The starting design was an antibody Fv, made of heavy and light variable domains, directed at peptidyl-prolyl cis-trans isomerase C. It had no reliably predicted way of sitting on that target. All structures and binding effects described here came from computation, and none was measured in an experiment.

Target sequence: MALASARHILVSSEESCLDIKQQIEAGTDFADLAKKHSSCPSGAQGGALGEFGPGMMVPEFDAVVFSADVGSVQGPVKTQFGYHLLEVTSRQD

Starting design: VH: EVQLVESGGGLIQPGGSLRLSCAASGFTVSKSLMSWVRQAPGKGLEWVSVIDPFGLIAYADSVKGRFTISRDNSKNTLYLQMSSLRAEDTAVYYCARSTRYRLAYWGQGTMVTVSS VL: DIQMTQSPFTLSASVGDRVTITCRASQSISNFLNWYQQKPGKAPKLLIYATDKLESGVPSRFSGSESGTDFTLTISSLQPEDFATYYCQQQLHGPYTFGQGTKVEIK

Modelled complex:
């Protein structure tokens, strides 16, 4: 049974999401950008989502969380909530 | 064993308010992706709102600003607070639980009629 | 938003007929396509998920397939209990939209 932890940043537009991703790639702290920009309550904790298993999230998240490398920032991921940047912070097989 | 039971529907005048409830058993509402889906008489299914385990919420454009989804974890119950109701909101409202990317569990629905 | 277009809106058939219902997505949705059955006065019931996987307890006469963005529900030999309305739904990109429905009626 696989378990994973992740963090994310939720914004309303793809353009904003890409801009934030470029800032992360340029060295700006993910957690600081989550606190500044994310419209999800998790933004106050740097975007942390806690631990979860497959099928507990929306399908767009599971496709990323259970296949991407730990520490790799993924996105934009479009969901019914908006546009997300996602990073897997841990994963157990 | 999984059950979803909607209640709170009824006849209301335009501009009025209603709160729908969905009592759940056999699973934990706060750990599930929960949706409201409605169906106007003689029409197809229309997604209305969703709340996920992380507290993320989304609404269909047709109800944004008028409807509020919420849950009470101590009662294992999902809610839909509807306000500023319009005739086009007339529908059967279903509560549904997602399991592995599909709406596998549905309640029986509760009818909301908005009429002068 | 992704639009799901079902055809036909209404289909008349006899018991024993092979029935085919088509659903077209306005853009690629991979295999994230579900089919639901709804009888009058009842809630929808999940039949097929992930394009071609049968939900537990669903008879094997139901099957699903895809070609690009066209998805097909097939009932190989229609039974009296299969007269109902069928809906497709995409679940790749939010909002997770439904098709308009196909009513299967007795000929």
């Amino acid at each position: 049974m696989a378990l994973a932890s992740a963090r994310h940043i939720l914004v309303s537009s793809e353009e904003s999401c890409l801009d934030i991703k470029q800032q992360i790639e340029a060295g700006t702290d993910f957690a600081d950008l989550a606190k500044k920009h994310s419209s999800c309550p998790s933004g106050a904790q740097g975007g942390a989502l806690g631990e979860f298993g497959p099928g507990m999230m929306v399908p767009e998240f599971d496709a990323v969380v259970f296949s991407a490398d730990v520490g790799s920032v993924q996105g934009p991921v479009k969901t019914q909530f908006g546009y997300h940047l996602l990073e897997v912070t841990s994963r157990q097989d | 064993e999984v059950q979803l039971v909607e209640s709170g529907g009824g006849l209301i005048q335009p501009g009025g308010s209603l709160r729908l409830s969905c009592a759940a058993s056999g699973f934990t509402v706060s750990k599930s992706l929960m949706s409201w889906v409605r169906q106007a008489p003689g029409k197809g299914l229309e997604w209305v709102s969703v709340i996920d385990p992380f507290g993320l919420i989304a609404y269909a454009d047709s109800v944004k600003g008028r409807f509020t989804i919420s849950r009470d974890n101590s009662k294992n119950t999902l809610y839909l607070q509807m306000s500023s109701l319009r005739a086009e909101d007339t529908a059967v409202y279903y509560c549904a639980r997602s399991t592995r990317y599909r709406l596998a569990y549905w309640g029986q629905g509760t009818m909301v009629t908005v009429s002068s | 938003d992704i639009q799901m277009t079902q055809s036909p809106f209404t289909l008349s058939a006899s018991v024993g007929d092979r029935v085919t219902i088509t659903c077209r997505a306005s853009q690629s949705i991979s295999n994230f396509l579900n089919w639901y059955q709804q009888k009058p006065g009842k809630a929808p019931k999940l039949l097929i998920y992930a394009t071609d996987k049968l939900e537990s307890g669903v008879p094997s006469r139901f099957s699903g397939s895809e070609s690009g963005t066209d998805f097909t529900l097939t009932i190989s030999s229609l039974q009296p209990e299969d007269f109902a309305t069928y809906y497709c739904q995409q679940q790749l990109h939010g909002p997770y939209t439904f098709g308009q429905g196909t009513k299967v009626e007795i000929k």

Residues are numbered sequentially along each chain, rather than by an antibody numbering scheme. Each variant was built on and compared with the baseline, the best design up to that point.

## Variant 1: heavy position 56

The model suggested that swapping heavy Leu56 to Ile, in CDR-H2, left affinity lower than before. Neither design settled into a trustworthy pose, so contacts could not explain the drop. The starting design remained the baseline.

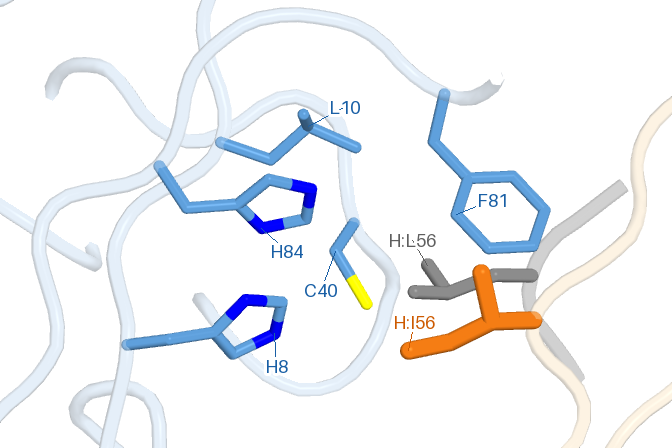
Heavy Leu56 to Ile near target Leu10, Cys40 and Phe81, with the old side chain gray, the new one orange and target residues blue. The close-ups each come from a single predicted structure, whose polar contacts are dashed; only those that persist from model to model count as bonds in the text.

## Variant 2: heavy position 52 and light position 92

With heavy Asp52 to Leu and light Leu92 to Gly, the predicted hold on the target was far firmer. A credible pose emerged, with heavy Leu52 against target Val58 and Phe81, and light Gly92 grazing target Pro59 and Glu60. Leucine plausibly suited that greasy patch better than a charged aspartate, although the swaps were not tested separately. Both entered the baseline.

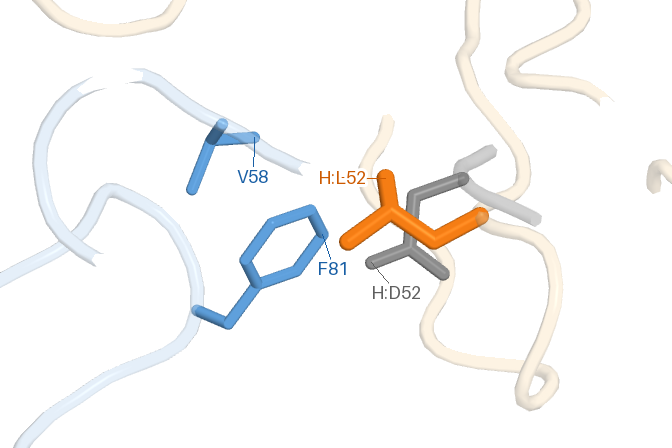
Heavy Asp52 to Leu beside target Val58 and Phe81.

## Variant 3: heavy position 99

Heavy Thr99 to Val, in CDR-H3, was predicted to be strongly affinity-enhancing. Neither residue touched the target consistently, but CDR-H2 contacts shifted. Heavy Leu52 traded target Val58 for Met57, heavy Pro53 left target Met57, and heavy Phe54 traded target Cys40 for Phe52 and Met56. Replacing a hydroxyl with a methyl may have helped indirectly, by altering how the loops packed. Val99 was carried forward.

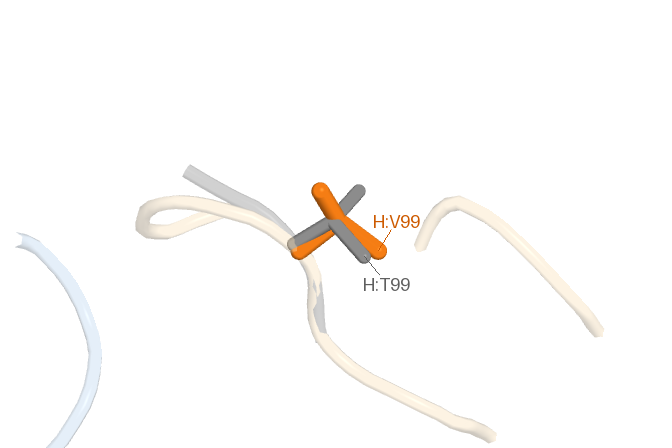
Heavy Thr99 to Val, with no target residue close enough to be drawn.

## Variant 4: heavy position 33 and light position 96

The model suggested that heavy Leu33 to Gln with light Tyr96 to Leu raised affinity. Heavy Leu33 had only brushed target Gly55 and Met57, whereas glutamine hydrogen-bonded to their backbone, something a hydrocarbon side chain cannot do. Light position 96 lost its packing on target Val58, and heavy Ala58 left target Gln80. The new bonds may have outweighed these losses, but neither swap was isolated. The pair joined the baseline.

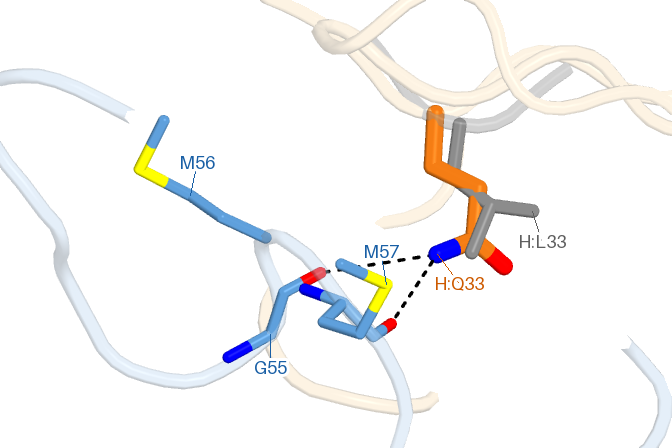
Heavy Leu33 to Gln beside target Gly55, Met56 and Met57.

## Variant 5: heavy position 57

After heavy Ile57 to Thr, the predicted hold was neither firmer nor looser. Both side chains merely skimmed target Phe81, which probably explained why added polarity mattered so little. The baseline kept Ile57.

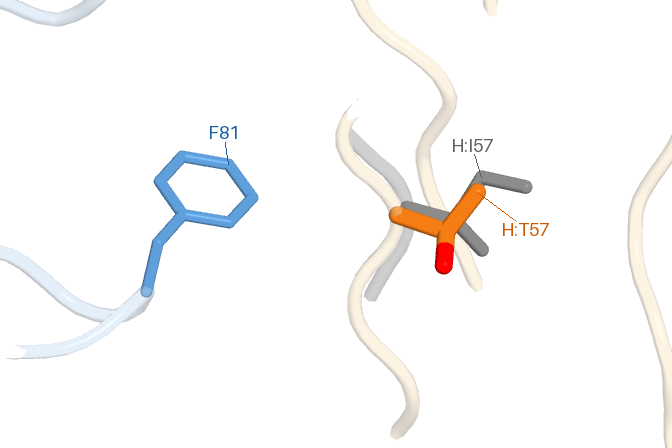
Heavy Ile57 to Thr near target Phe81.

## Variant 6: heavy positions 54 and 55

Heavy Phe54 to Tyr with heavy Gly55 to Trp was computed to be strongly affinity-lowering. Tyrosine still lay against target Leu49 and Met57 and added a hydrogen bond to the Leu49 backbone, but lost target Phe52 and Met56. Tryptophan pressed on target Pro41, which glycine had only grazed. The extra bulk may have shifted the loop out of its hydrophobic seat. Neither swap was kept.

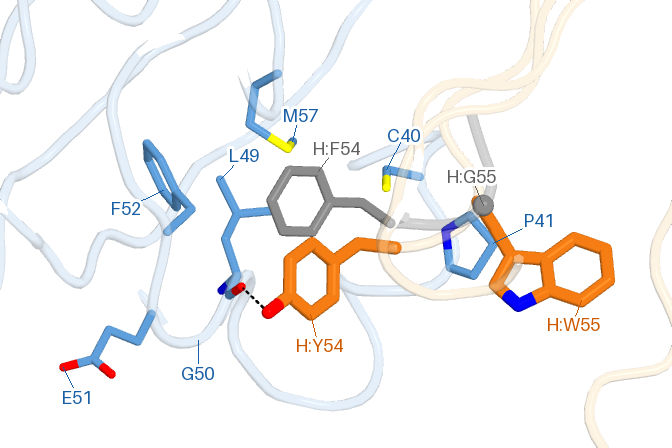
Heavy Phe54 to Tyr and Gly55 to Trp among target residues including Pro41, Leu49, Phe52 and Met57.

## Variant 7: heavy positions 52 and 58

The model put affinity far lower after heavy Leu52 to Met and heavy Ala58 to Met. Met52 preserved leucine's contacts with target Met57 and Phe81, and Met58 added target Gln80 to alanine's contact with Phe81. Heavy Arg100, however, left target Pro54. The contacts hardly accounted for so large a drop, though longer, more flexible side chains may have fitted less well. The baseline stood.

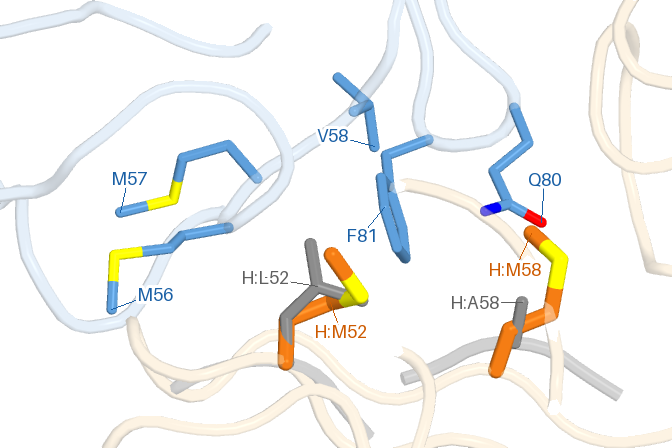
Heavy Leu52 to Met and Ala58 to Met near target Met57, Gln80 and Phe81.

## Variant 8: heavy position 101

With heavy Tyr101 to Lys, the predicted hold was far looser. Tyrosine had rested on target Pro54, Gly55, Pro59 and Asp62, hydrogen-bonding to the Gly55 backbone and to Asp62. With lysine, no dependable pose remained. A positive charge near Asp62 apparently could not replace a broad ring with a well-placed hydroxyl, and Tyr101 stayed.

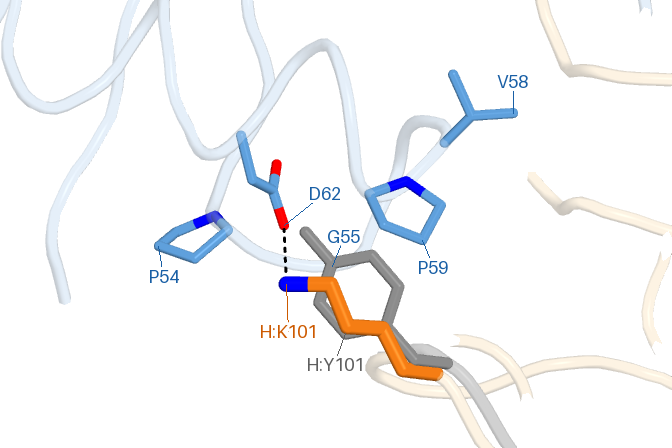
Heavy Tyr101 to Lys near target Pro54, Gly55, Pro59 and Asp62.

## Variant 9: light position 32

Light Phe32 to Arg, in CDR-L1, was predicted to be strongly affinity-lowering. Both residues lay against target Pro59, but an aromatic face probably suited the proline ring better. Heavy Leu52, Pro53 and Phe54 also lost target Met57, Met56 and Phe52, respectively, while heavy Tyr101 gained contact with target Val58. The swap was dropped.

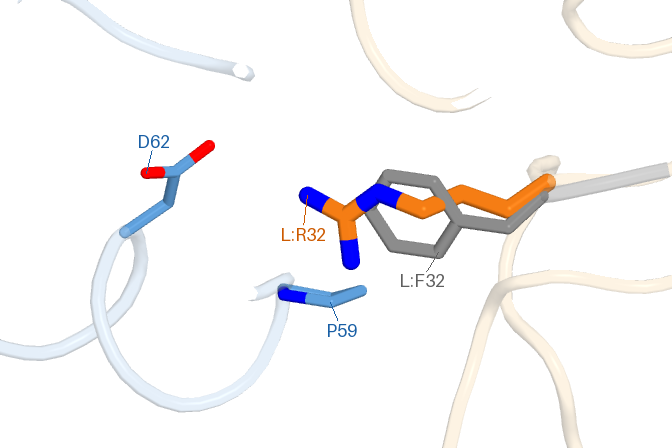
Light Phe32 to Arg beside target Pro59 and Asp62.

## Variant 10: heavy positions 52 and 100

The model suggested that heavy Leu52 to Tyr with heavy Arg100 to Lys left affinity far lower. Tyr52 kept target Phe81 but exchanged Met57 for Val58, and Lys100 only brushed target Pro54, where arginine had packed. Heavy Gln33 lost its bond to the target Met57 backbone, hinting that the larger ring disturbed its neighbors, though either swap could have contributed. The baseline was unchanged.

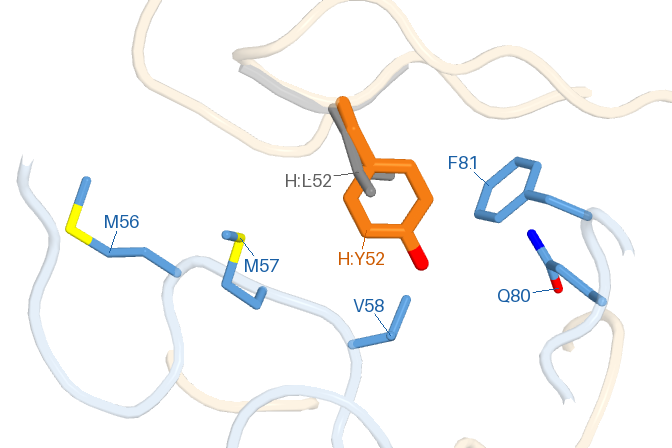
Heavy Leu52 to Tyr near target Met57, Val58 and Phe81.

## Variant 11: light positions 91 and 92

With light Gln91 to Glu and light Gly92 to Thr, the modelled hold was looser. Before and after, both positions grazed target Pro59, and position 92 also grazed target Glu60. Heavy Gln33 lost its bond to target Met57, and heavy Arg100 left target Pro54. Added negative charge near Glu60, or bulk replacing glycine, may have been responsible. Both swaps were set aside.

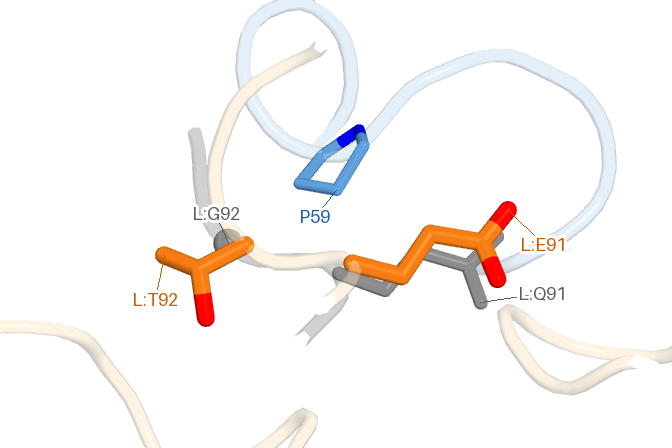
Light Gln91 to Glu and Gly92 to Thr near target Pro59.

## Variant 12: heavy position 54

Heavy Phe54 to Ser was computed to be strongly affinity-lowering. Phenylalanine had nestled among target Leu49, Phe52, Met56 and Met57, whereas small, polar serine scarcely reached Leu49 and Met57. New backbone hydrogen bonds from heavy Arg100 and Tyr101 apparently could not repay the lost hydrophobic packing. Phe54 was retained.

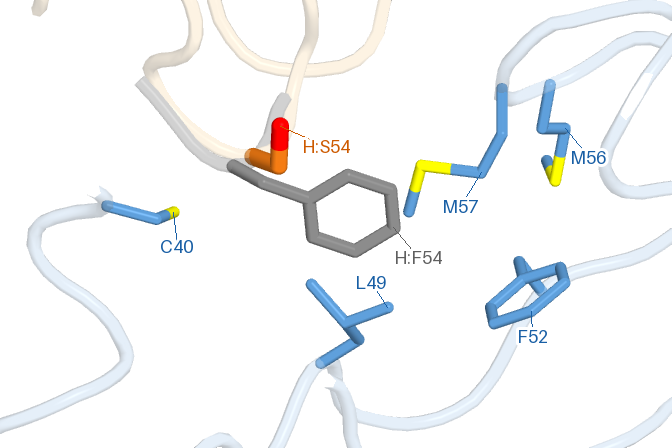
Heavy Phe54 to Ser among target Leu49, Phe52, Met56 and Met57.

## Variant 13: heavy positions 52 and 58

The model placed affinity far lower with heavy Leu52 to Ile and heavy Ala58 to Phe. Isoleucine held target Phe81 but lost Met57, while Phe58 reached target Gln80 as well as Phe81. As in variant 7, enlarging position 58 added contact without helping the pair, although the swap at 52 could equally have caused the drop. Neither was adopted.

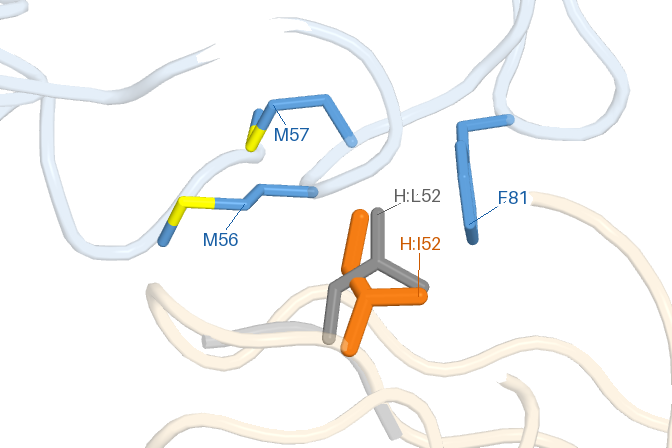
Heavy Leu52 to Ile beside target Met56, Met57 and Phe81.

## Variant 14: heavy position 52 and light position 91

With heavy Leu52 to Tyr and light Gln91 to Glu, the expected hold was far looser. Leucine had packed on target Met57 and Phe81, and glutamine had skimmed target Pro59, but the variant could not be placed reliably. Each swap had already appeared in an unfavorable pair, and their effects remained entangled. The baseline stood.

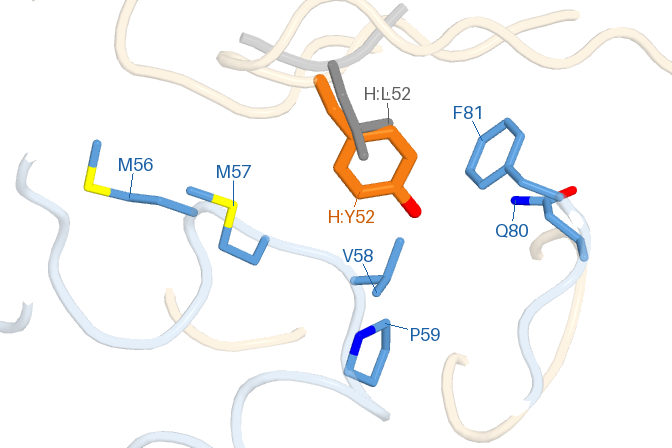
Heavy Leu52 to Tyr among target residues including Met57, Val58 and Phe81.

## Variant 15: heavy positions 56 and 100

Heavy Leu56 to Gln with heavy Arg100 to Val was predicted to be strongly affinity-lowering. Gln56 kept target Cys40 and Phe81 but lost Leu10 and Met57, while Val100 still packed on target Pro54. A polar amide in a hydrophobic site was a plausible cause, though losing arginine may also have mattered. Both swaps were discarded.

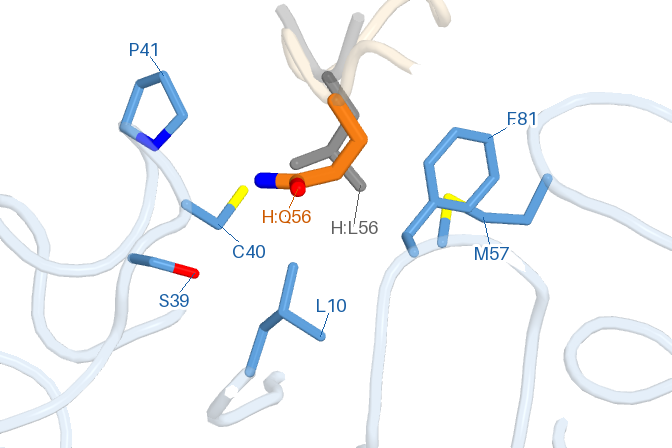
Heavy Leu56 to Gln among target Leu10, Cys40, Met57 and Phe81.

## Variant 16: light positions 92 and 95

The model suggested that light Gly92 to Phe with light Pro95 to Leu reduced affinity. Phe92 still grazed target Glu60 but no longer Pro59, and Leu95 packed against target Gln80, which proline had only brushed. Heavy Pro53 lost target Met56. Replacing flexible glycine and rigid proline may have reshaped CDR-L3, and the pair was not kept.

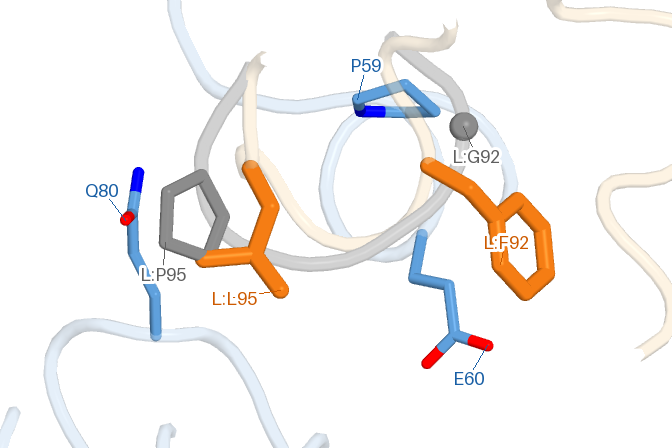
Light Gly92 to Phe and Pro95 to Leu near target Pro59, Glu60 and Gln80.

## Variant 17: heavy positions 100 and 101

After heavy Arg100 to Ile and heavy Tyr101 to His, the predicted hold was far looser. Ile100 only skimmed target Pro54 and Gly55. His101 lay on target Gly55, Val58 and Pro59 and still hydrogen-bonded to Asp62, but lost the Gly55 backbone bond and the packing on Pro54 and Asp62. The smaller ring seemed to do only part of tyrosine's job, though both swaps loosened contact with Pro54. The baseline was retained.

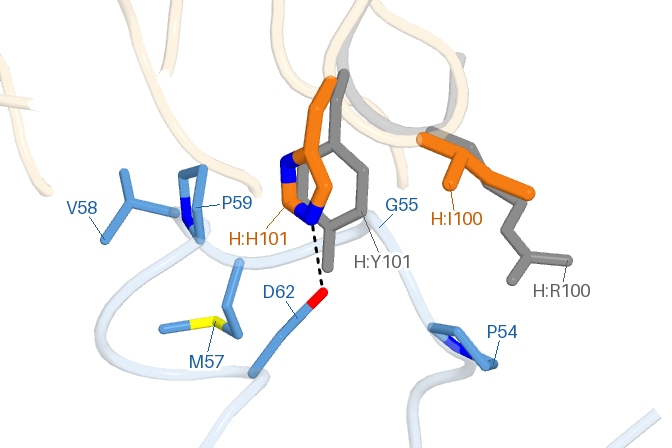
Heavy Arg100 to Ile and Tyr101 to His near target Pro54, Gly55, Pro59 and Asp62.

## Variant 18: light position 95

Light Pro95 to Thr was computed to be affinity-lowering. Both residues made only glancing contact with target Gln80. Heavy Pro53 again lost target Met56, while heavy Tyr101 and light Gln91 gained packing on target Val58 and Pro59, respectively. Together with variant 16, this suggested that proline mattered for loop shape. Pro95 stayed.

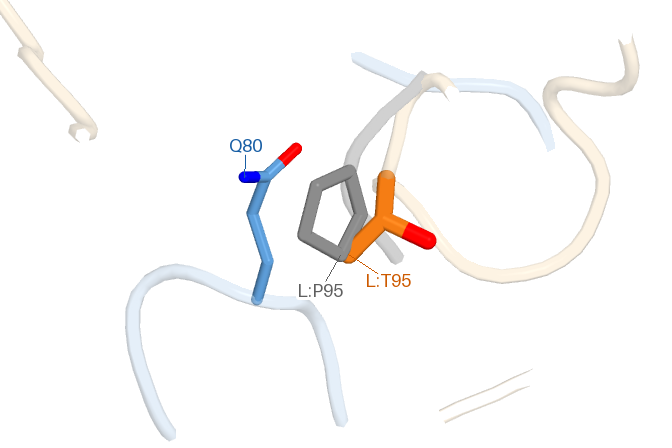
Light Pro95 to Thr near target Gln80.

## What the predictions favored

The best design overall was variant 4, carrying heavy Leu33 to Gln, Asp52 to Leu and Thr99 to Val, with light Leu92 to Gly and Tyr96 to Leu. It had a confidently modelled interface and far higher predicted affinity than the start.

Final design: VH: EVQLVESGGGLIQPGGSLRLSCAASGFTVSKSQMSWVRQAPGKGLEWVSVILPFGLIAYADSVKGRFTISRDNSKNTLYLQMSSLRAEDTAVYYCARSVRYRLAYWGQGTMVTVSS VL: DIQMTQSPFTLSASVGDRVTITCRASQSISNFLNWYQQKPGKAPKLLIYATDKLESGVPSRFSGSESGTDFTLTISSLQPEDFATYYCQQQGHGPLTFGQGTKVEIK

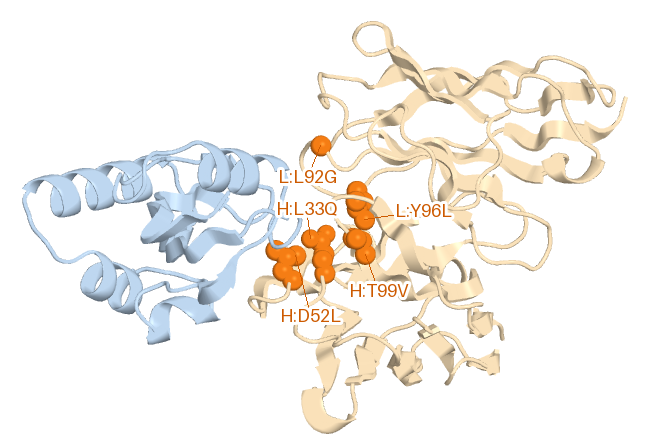
The final complex, with the target pale blue, the binder pale orange and side chains that differ from the start as orange spheres.

The predictions favored a closely fitted hydrophobic CDR-H2. Heavy Phe54 supplied a nonpolar ring for target Leu49, Phe52, Met56 and Met57. Leucines at heavy 52 and 56 covered target Met57 and Phe81, with Leu56 also reaching Leu10 and Cys40. Heavy Pro53 lay on target Met56, and small heavy Ala58 on target Phe81.

Beside that patch, the favored side chains combined packing with hydrogen bonds. Heavy Gln33 bonded to the backbone of target Gly55 and Met57, heavy Tyr101 spanned target Gly55 and Asp62, and heavy Arg100 rested on target Pro54. Light Phe32 offered an aromatic face to target Pro59, and light His93 bonded to target Glu60. Heavy Val99 and light Pro95 appeared to help indirectly.

The predictions argued against losing the rings at heavy 54, heavy 101 or light 32, and against replacing light Pro95. Less certainly, since these swaps came in pairs, they disfavored departing from leucine at heavy 52, adding polarity at heavy 56 or acidity at light 91, replacing heavy Arg100, and adding bulk at heavy 55, heavy 58 or light 92. Extra contacts at the rim did not appear to make up for disturbing the central fit.